# An antibody Fv against an Aha1-like domain

An arginine projecting from a helix was the landmark of this site, hydrogen-bonding to the backbone of the starting antibody's heavy-chain loops. It belonged to the target, an Activator of Hsp90 ATPase homologue 1/2-like C-terminal domain-containing protein from the Terrabacteria group. Every structure here was computed rather than measured, as was every gain, loss or tie.

Target: MPTGLTQDAGWEIGVSRTIHRPPQAVWEFITGPEGVALWLGVEGPLPTEKGAPYRTAAGTGGEIRSFRPGDRVRLTHGTSTVQVTVTPGSSEDRAVLRFHQERLASAEEREERRTHWKGVLDRVVAELA

Starting Fv: VH: QVQLQESGPGLVKPSETLSLTCTVSGFSLNSFTMHWVRQAPGKGLEWLGVIYTPENIFYNTPFTSRLTISVDTSKNQFSLKLSSVTAADTAVYYCARIAVMAFDHWGQGTLVTVSS VL: EIVLTQSPDFQSVTPKEKVTITCRASQSVYNLLHWYQQKPDQSPKLLIKHISTLVSGIPSRFSGSGSGTDFTLTINSLEAEDAATYYCQQSYSGPKTFGQGTKLEIK

The two are predicted to dock like this:
Amino acid sequence: MPTGLTQDAGWEIGVSRTIHRPPQAVWEFITGPEGVALWLGVEGPLPTEKGAPYRTAAGTGGEIRSFRPGDRVRLTHGTSTVQVTVTPGSSEDRAVLRFHQERLASAEEREERRTHWKGVLDRVVAELA
Amino acid sequence: QVQLQESGPGLVKPSETLSLTCTVSGFSLNSFTMHWVRQAPGKGLEWLGVIYTPENIFYNTPFTSRLTISVDTSKNQFSLKLSSVTAADTAVYYCARIAVMAFDHWGQGTLVTVSS
Amino acid sequence: EIVLTQSPDFQSVTPKEKVTITCRASQSVYNLLHWYQQKPDQSPKLLIKHISTLVSGIPSRFSGSGSGTDFTLTINSLEAEDAATYYCQQSYSGPKTFGQGTKLEIK
């Protein structure tokens, strides 16, 4: 692993949760309008083309870096990068939802983002229950 | 036992600020998304806004300059402030919880009358 | 903003008859269309979520159907207690919107 890639990632955080729904159902929620409003703060559907810009209601800008249907989306979010993934869980009616954010400015911001993503995951569990 | 209870003054004077509180029990405000909805007498339901997270708050377009929605999870309270009210703001105000993308629980509603 | 238009606005109905209420969306809302019942002086009550999923505790005489932009709530064999106002609601796009309501009264 190149040393520069690790150091260039800055501060980062990843949180995940097993959701008791098939991966496709979790993916459809996360990329749908309600999910995107919840975790990203954008009204309307998430753009899917590489390089497509978006702006949150709070004014943060970014662009789509990659989009793999049913699998993951990676996007810039201000000066940071967010990746959301959905992978199969232990059975066909389970999925693992993960939020990862890198290029954070400090350990303090990392902990604030941990709290944010945990809250998002709690609400996704409640919405898909 | 999910419970939602709106409270606040029943009468507000024109140009003043309407303030309401929804007190919840049986669930965590950290885990469920709350919305405000109102209904003018004899009229239909009007969505006002939602708070998903402290940074992701959305208001219906006519209310963006007058409406503030907030949550205090330590007090189990979900609140609304609507400034510069007029008679058109007379309505029953409901707090409602979203689950599985539908409003599964509603408060009893509280009537607010705007009158001099 | 997605406009939901219900039909009819009002219907006087006889018990045991079949009642159909329609909801038309100004653009596709996919399956994110829900139905609520509101009796006089009461809060709305969720009946059907996601077009056709009956909420636990709701009588089986209620059903929902449709797709995309055209949706229907059906009450098979209406009972007197079903006199109420019915609303469709979409959760596909903000702002959330409701239909204007359909009032059913007992004849």
């Amino acid at each position: 692993m190149p040393t520069g890639l690790t150091q260039d990632a800055g501060w980062e955080i990843g949180v995940s949760r097993t959701i008791h729904r098939p991966p496709q159902a979790v993916w459809e929620f996360i990329t749908g309008p309600e999910g995107v409003a919840l975790w990203l703060g954008v009204e309307g559907p998430l753009p899917t083309e590489k390089g497509a810009p978006y702006r949150t209601a709070a004014g943060t800008g970014g662009e789509i870096r990659s989009f793999r249907p049913g699998d993951r989306v990676r996007l810039t979010h201000g000066t940071s990068t967010v990746q959301v993934t959905v992978t199969p869980g232990s059975s066909e009616d389970r999925a693992v939802l993960r939020f990862h954010q890198e290029r954070l400015a400090s350990a303090e911001e990392r902990e604030e983002r941990r709290t944010h993503w945990k809250g998002v995951l709690d609400r996704v569990v409640a919405e898909l229950a | 036992q999910v419970q939602l209870q709106e409270s606040g003054p029943g009468l507000v004077k024109p140009s003043e600020t309407l303030s309401l509180t929804c007190t919840v029990s049986g669930f965590s405000l950290n885990s469920f998304t709350m919305h405000w909805v109102r209904q003018a007498p004899g009229k239909g339901l009007e969505w006002l806004g939602v708070i998903y997270t402290p940074e992701n708050i959305f208001y219906n377009t006519p209310f963006t300059s007058r409406l503030t929605i907030s949550v205090d999870t330590s007090k189990n309270q979900f609140s609304l402030k609507l400034s510069s009210v007029t008679a058109a703001d007379t309505a029953v105000y409901y707090c409602a919880r979203i689950a599985v993308m539908a409003f599964d629980h509603w408060g009893q509603g509280t009537l607010v009358t705007v009158s001099s | 903003e997605i406009v939901l238009t219900q039909s009819p606005d009002f219907q006087s109905v006889t018990p045991k008859e079949k009642v159909t209420i329609t909801c038309r969306a100004s653009q596709s809302v996919y399956n994110l269309l829900h139905w609520y019942q509101q009796k006089p002086d009461q809060s709305p009550k969720l009946l059907i979520k996601h077009i056709s999923t009956l909420v636990s505790g709701i009588p089986s005489r209620f059903s929902g159907s449709g797709s995309g932009t055209d949706f229907t709530l059906t009450i098979n064999s209406l009972e007197a207690e079903d006199a109420a106002t019915y609303y469709c609601q979409q959760s596909y796009s903000g702002p959330k919107t409701f239909g204007q309501g359909t009032k059913l009264e007992i004849k």

HC and LC mark the binder's heavy and light chains, and residues without either label are the target's. Numbering is sequential along each chain, not by an antibody scheme. Each design was made from the parent, meaning the best design up to that point.

## Design 1

HC S31V + HC F58Y + HC A99G + LC Y92F was a large predicted loss for binding. HC Phe58, in CDR-H2, had rested against Ala37, Gly41, Val42, Glu43 and Ala57, and LC Tyr92 against Pro33. The other replaced residues only grazed the target. An added hydroxyl may have suited the phenylalanine's patch poorly, but no reliable complex emerged, and no single replacement could be blamed.

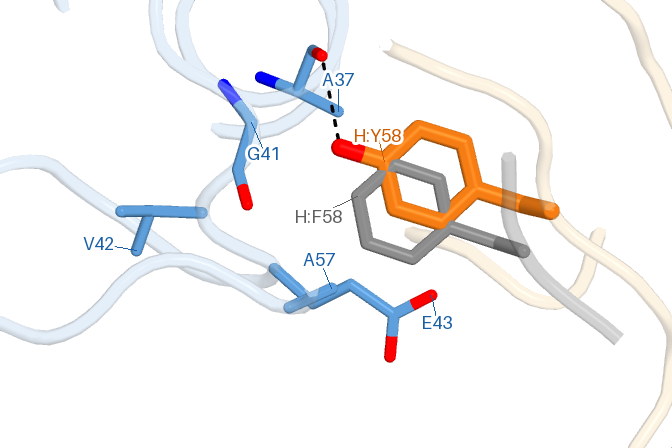
HC F58Y beside Ala37, Gly41, Val42, Glu43 and Ala57, with the old side chain gray, the new one orange and target residues blue. Only one of the repeated predictions is pictured each time, with dashes for its possible hydrogen bonds; only those that persist from model to model count as bonds in the text.

## Design 2

After HC L29E + LC Y92L, modelled affinity fell far below the parent's. The backbone of HC Leu29, in CDR-H1, had hydrogen-bonded to Arg123, while LC Tyr92, in CDR-L3, had covered Pro33. The variant could not be placed with confidence, so the contribution of each replacement was unclear.

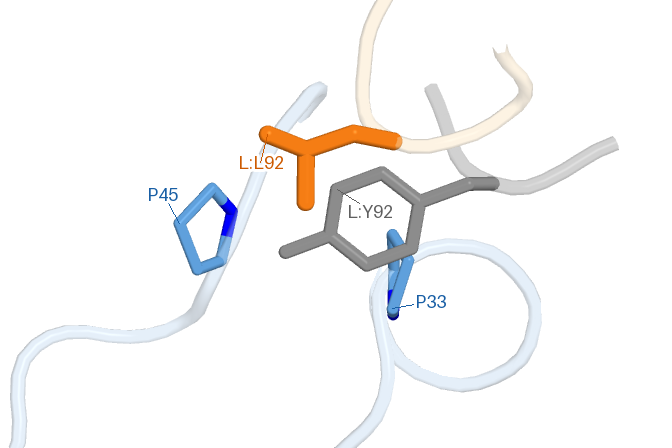
LC Y92L near Pro33 and Pro45.

## Design 3

For LC Y92L alone, the computed call was worse. Leucine barely reached Pro33, where tyrosine had packed against it. Aromatic faces stack well on proline rings, and a branched aliphatic side chain was probably a poor substitute. The milder loss suggested that HC L29E had added to the damage in design 2.

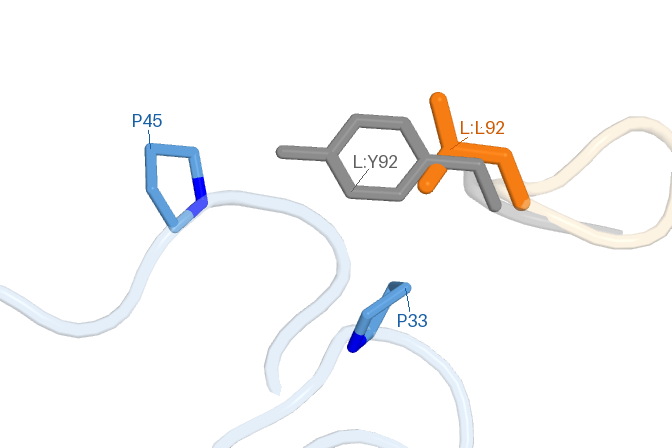
LC Y92L as a single replacement, with Pro33 and Pro45.

## Design 4

With HC T53W, the binder was expected to bind much less tightly. HC Thr53, in CDR-H2, had fitted against His116 on a target helix. Tryptophan gave no dependable binding geometry, most likely because its indole needed more room than the helix left.

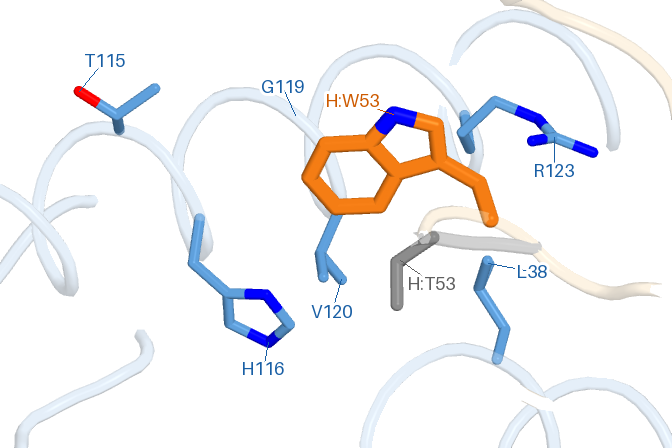
HC T53W among Leu38, His116, Gly119, Val120 and Arg123.

## Design 5

In the HC V100S variant, predicted recognition of the target was far better. HC Val100, in CDR-H3, had made a backbone-to-backbone hydrogen bond with Glu127. Serine made one with Ala126 instead, and its side chain bonded to the backbone of Ala129. A small hydroxyl plausibly suited the exposed backbone at this helix end.

Elsewhere, HC Ser31 gained packing and a hydrogen bond with Asp122, while HC Met101 lost a backbone bond to Glu127. This design became the parent.

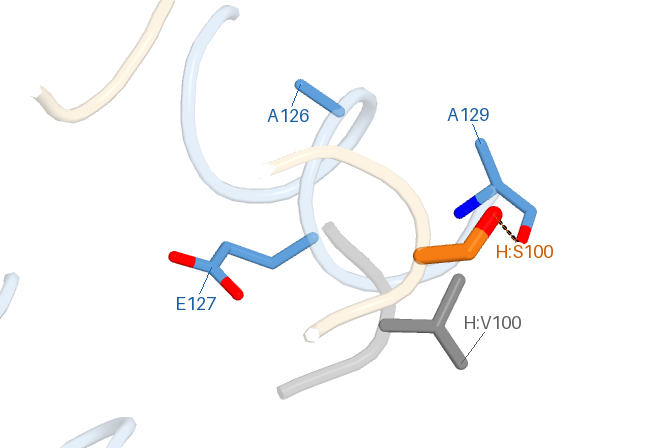
HC V100S beside Ala126, Glu127 and Ala129.

## Design 6

LC G94P was a non-event for predicted binding. The CDR-L3 glycine had made no steady target contact, and proline only brushed Pro33, Glu34 and Ala37. HC Thr33 picked up contacts with Arg123 and Glu127 without evident benefit, and the parent was kept.

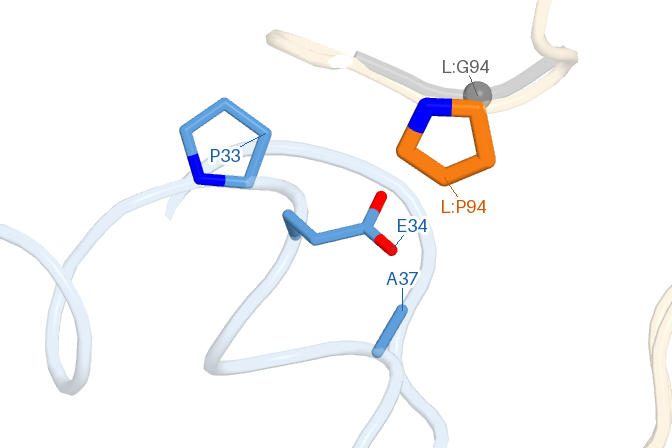
LC G94P near Pro33, Glu34 and Ala37.

## Design 7

After HC Y52N + LC Y92A, computed affinity dropped steeply. HC Tyr52, in CDR-H2, had packed against Glu34, Ala37 and Leu38, hydrogen-bonding to Glu34 through its side chain and to Arg123 through its backbone. Asparagine was presumably too short to fill that space, and alanine removed the ring over Pro33. No credible complex remained in which to separate these effects.

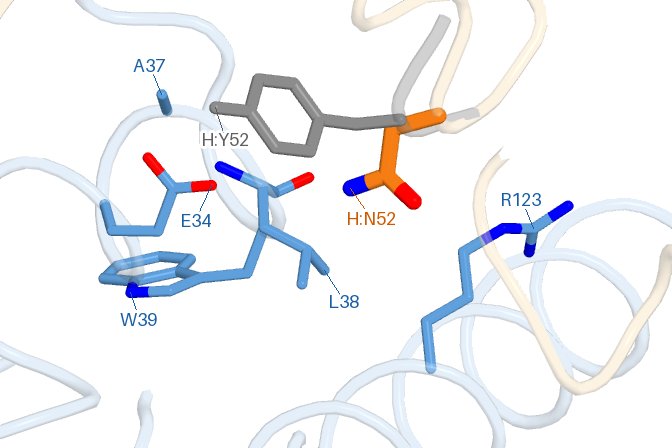
HC Y52N, laid onto the parent's pose, with Glu34, Ala37, Leu38, Trp39 and Arg123.

## Design 8

With HC N30W + HC T53W + HC E55T + HC N56Q, much weaker binding was expected. In the parent, HC Asn30 and HC Thr53 had contacted Arg123, HC Glu55 had formed a salt bridge with Arg113, and HC Asn56 had bonded to the Leu38 backbone. The variant had no trustworthy pose. Since HC T53W had been very costly alone, little could be learned about its companions.

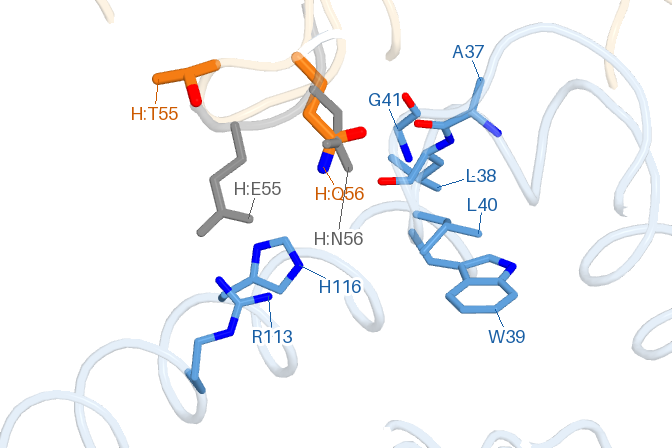
HC N56Q + HC E55T with Leu38, Gly41, Arg113 and His116.

## Design 9

For HC M101G, the predicted call was worse. HC Met101, in CDR-H3, had lain against Phe29, Glu34 and Glu127, whereas glycine scarcely met Glu34. HC Ser31 also lost its hold on Asp122, and HC Tyr52 its packing on Glu34. New hydrogen bonds from HC Thr33 to Arg123 and HC Ser100 to Glu127 apparently could not make up for the long nonpolar side chain.

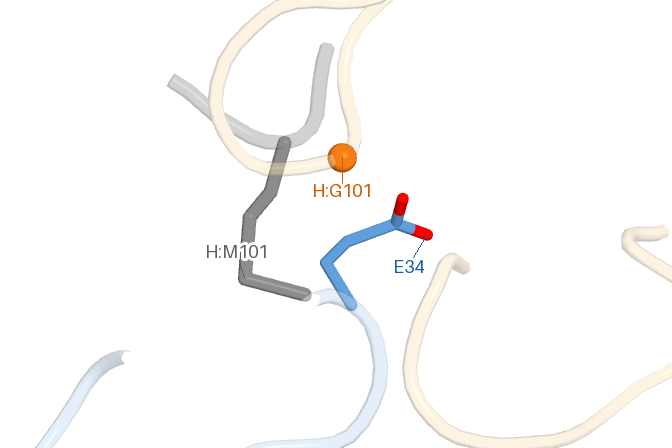
HC M101G beside Glu34, with the parent laid onto the new pose.

## Design 10

In the HC Y52F + HC I98V + HC S100D + LC Y92D variant, modelled recognition was far poorer. Phenylalanine lacked the hydroxyl that had bonded to Glu34. The aspartates put negative charge where HC Ser100 had met the helix end and LC Tyr92 had covered Pro33, both near target glutamates. Repulsion was plausible, but no reliable structure was available to support it.

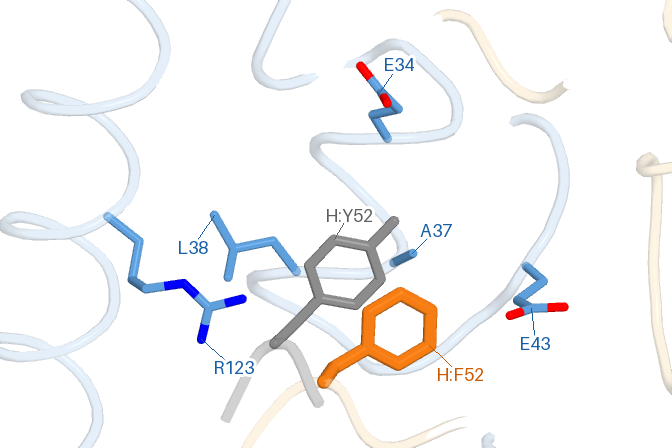
HC Y52F with Glu34, Ala37, Leu38, Glu43 and Arg123.

## Design 11

HC S31G + HC N56L + HC F58I + LC G94S amounted to a heavy loss for predicted binding. The replacements removed the side chains that had hydrogen-bonded to Asp122 and the Leu38 backbone, along with the ring lying against the Gly41–Glu43 loop. Any of these could have mattered, and the binder's placement became uncertain.

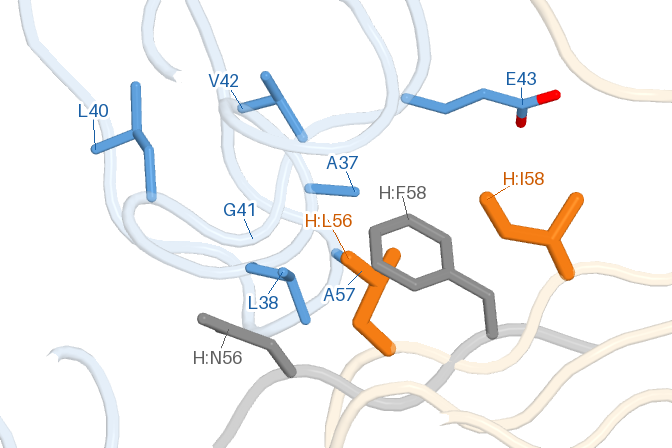
HC N56L + HC F58I near Ala37, Leu38, Gly41, Val42, Glu43 and Ala57.

## Design 12

After HC T33L + HC Y52F + HC M101A + LC S93T, estimated affinity lay far below the parent's. HC Thr33 had lightly touched Arg123 and Glu127, and LC Ser93 had sat against Pro33. Shortening HC Met101 echoed design 9, and the HC Tyr52 hydroxyl was again missing. Without a convincing complex, these remained only suspects.

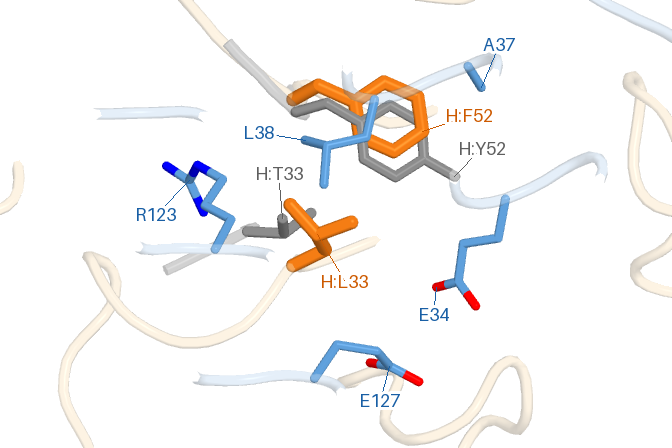
HC Y52F + HC T33L with Glu34, Ala37, Leu38, Arg123 and Glu127.

## Design 13

For HC N56V + LC G94A, the computed call was far worse. Valine could not keep the asparagine's hydrogen bond to the Leu38 backbone, and lay against Ala37, Gly41 and Glu43. The binder shifted: HC Glu55 reached Ala57 and Ala58, HC Leu29 and HC Asn30 lost their bonds to Arg123, and HC Ser31 lost its bond to Asp122.

HC Asn56 may therefore have held the binder in register. LC Ala94 only skimmed Glu34, although its effect was not isolated.

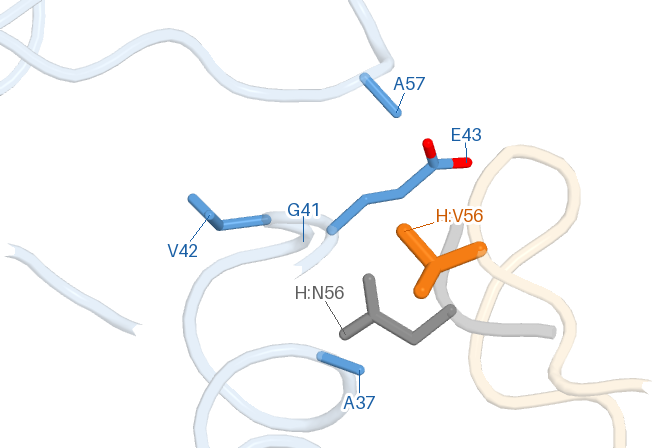
HC N56V with Ala37, Gly41, Val42, Glu43 and Ala57, the parent laid onto the new pose.

## Design 14

With LC S91G + LC S93I, the binder was expected to bind more tightly. LC position 91 stayed in marginal contact with Glu34, and LC position 93 still packed against Pro33. Isoleucine may have offered the proline more nonpolar surface, but the unchanged contacts did not establish a cause. Both replacements passed into the new parent.

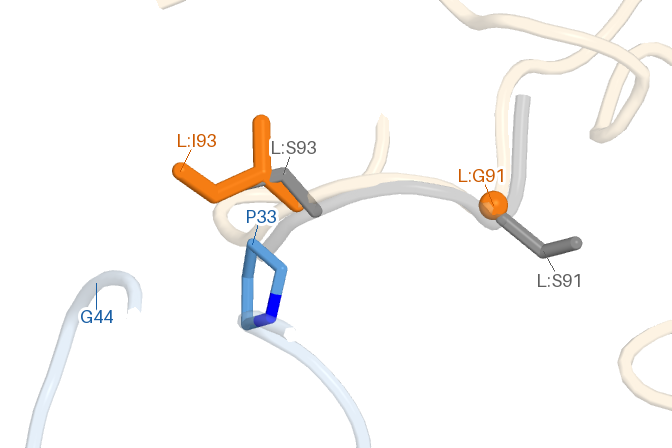
LC S93I + LC S91G with Pro33 and Gly44.

## Design 15

In the HC L29I + LC G94P variant, predicted recognition was much poorer. HC position 29 lost its backbone hydrogen bond to Arg123, and the proline made only a glancing contact with Glu34. LC G94P had been neutral in design 6, so the altered CDR-L3 may have tolerated it less well. The contacts did not account for so large a loss.

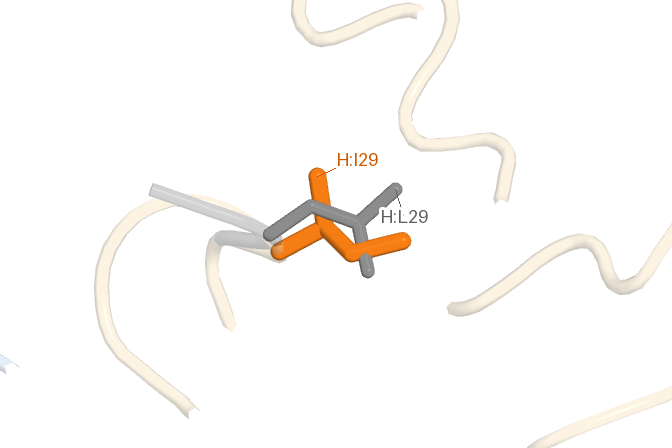
HC L29I, with no target residue close enough to be drawn.

## Design 16

HC L29I + HC N30T + HC I98S + LC G91S was a gain for predicted binding, and the replacements were kept. In CDR-H3, HC Ile98 had packed against Glu127, whereas serine hydrogen-bonded to it, plausibly a better match for a carboxylate. HC Met101 exchanged one kind of backbone bond to Glu127 for another.

HC Thr30 kept the backbone bond to Arg123, and HC Phe32 gained one. HC Ile29 again lost its own, so that bond appeared dispensable here. LC position 91 returned to serine, still barely meeting Glu34. No replacement could be credited alone.

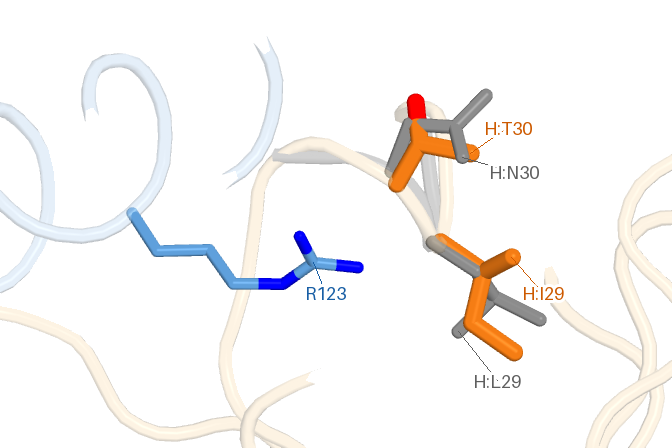
HC N30T + HC L29I beside Arg123.

## The resulting Fv

Design 16 was the best overall, with predicted binding far better than the start's. It carried HC L29I + HC N30T + HC I98S + HC V100S + LC S93I.

Final Fv: VH: QVQLQESGPGLVKPSETLSLTCTVSGFSITSFTMHWVRQAPGKGLEWLGVIYTPENIFYNTPFTSRLTISVDTSKNQFSLKLSSVTAADTAVYYCARSASMAFDHWGQGTLVTVSS VL: EIVLTQSPDFQSVTPKEKVTITCRASQSVYNLLHWYQQKPDQSPKLLIKHISTLVSGIPSRFSGSGSGTDFTLTINSLEAEDAATYYCQQSYIGPKTFGQGTKLEIK

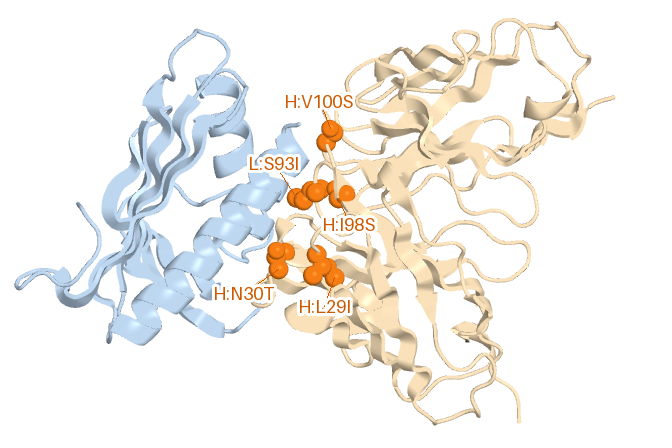
The whole final complex, with the target pale blue, the binder pale orange and side chains that differ from the start as orange spheres.

## What the target wanted

The predictions favored small hydroxyl side chains facing Ala126, Glu127 and Ala129. The evidence was clearest for HC Ser100, tested alone, and suggestive for HC Ser98. Along the neighboring helix, Arg123 was met by heavy-chain backbone, Asp122 by HC Ser31, and Arg113 by acidic HC Glu55.

Single replacements also supported a long nonpolar side chain at HC 101, a compact one at HC 53, and an aromatic ring at LC 92. Contacts and combined replacements pointed, less directly, to tyrosine at HC 52, asparagine at HC 56, phenylalanine at HC 58 and isoleucine at LC 93. LC Lys96 formed a salt bridge with Glu34 but was never varied.

The models disfavored tryptophan at HC 53, stripping HC Met101 of its side chain, and removing the ring over Pro33. More tentatively, they argued against nonpolar residues at HC 56 and new acidic residues at HC 29, HC 100 or LC 92.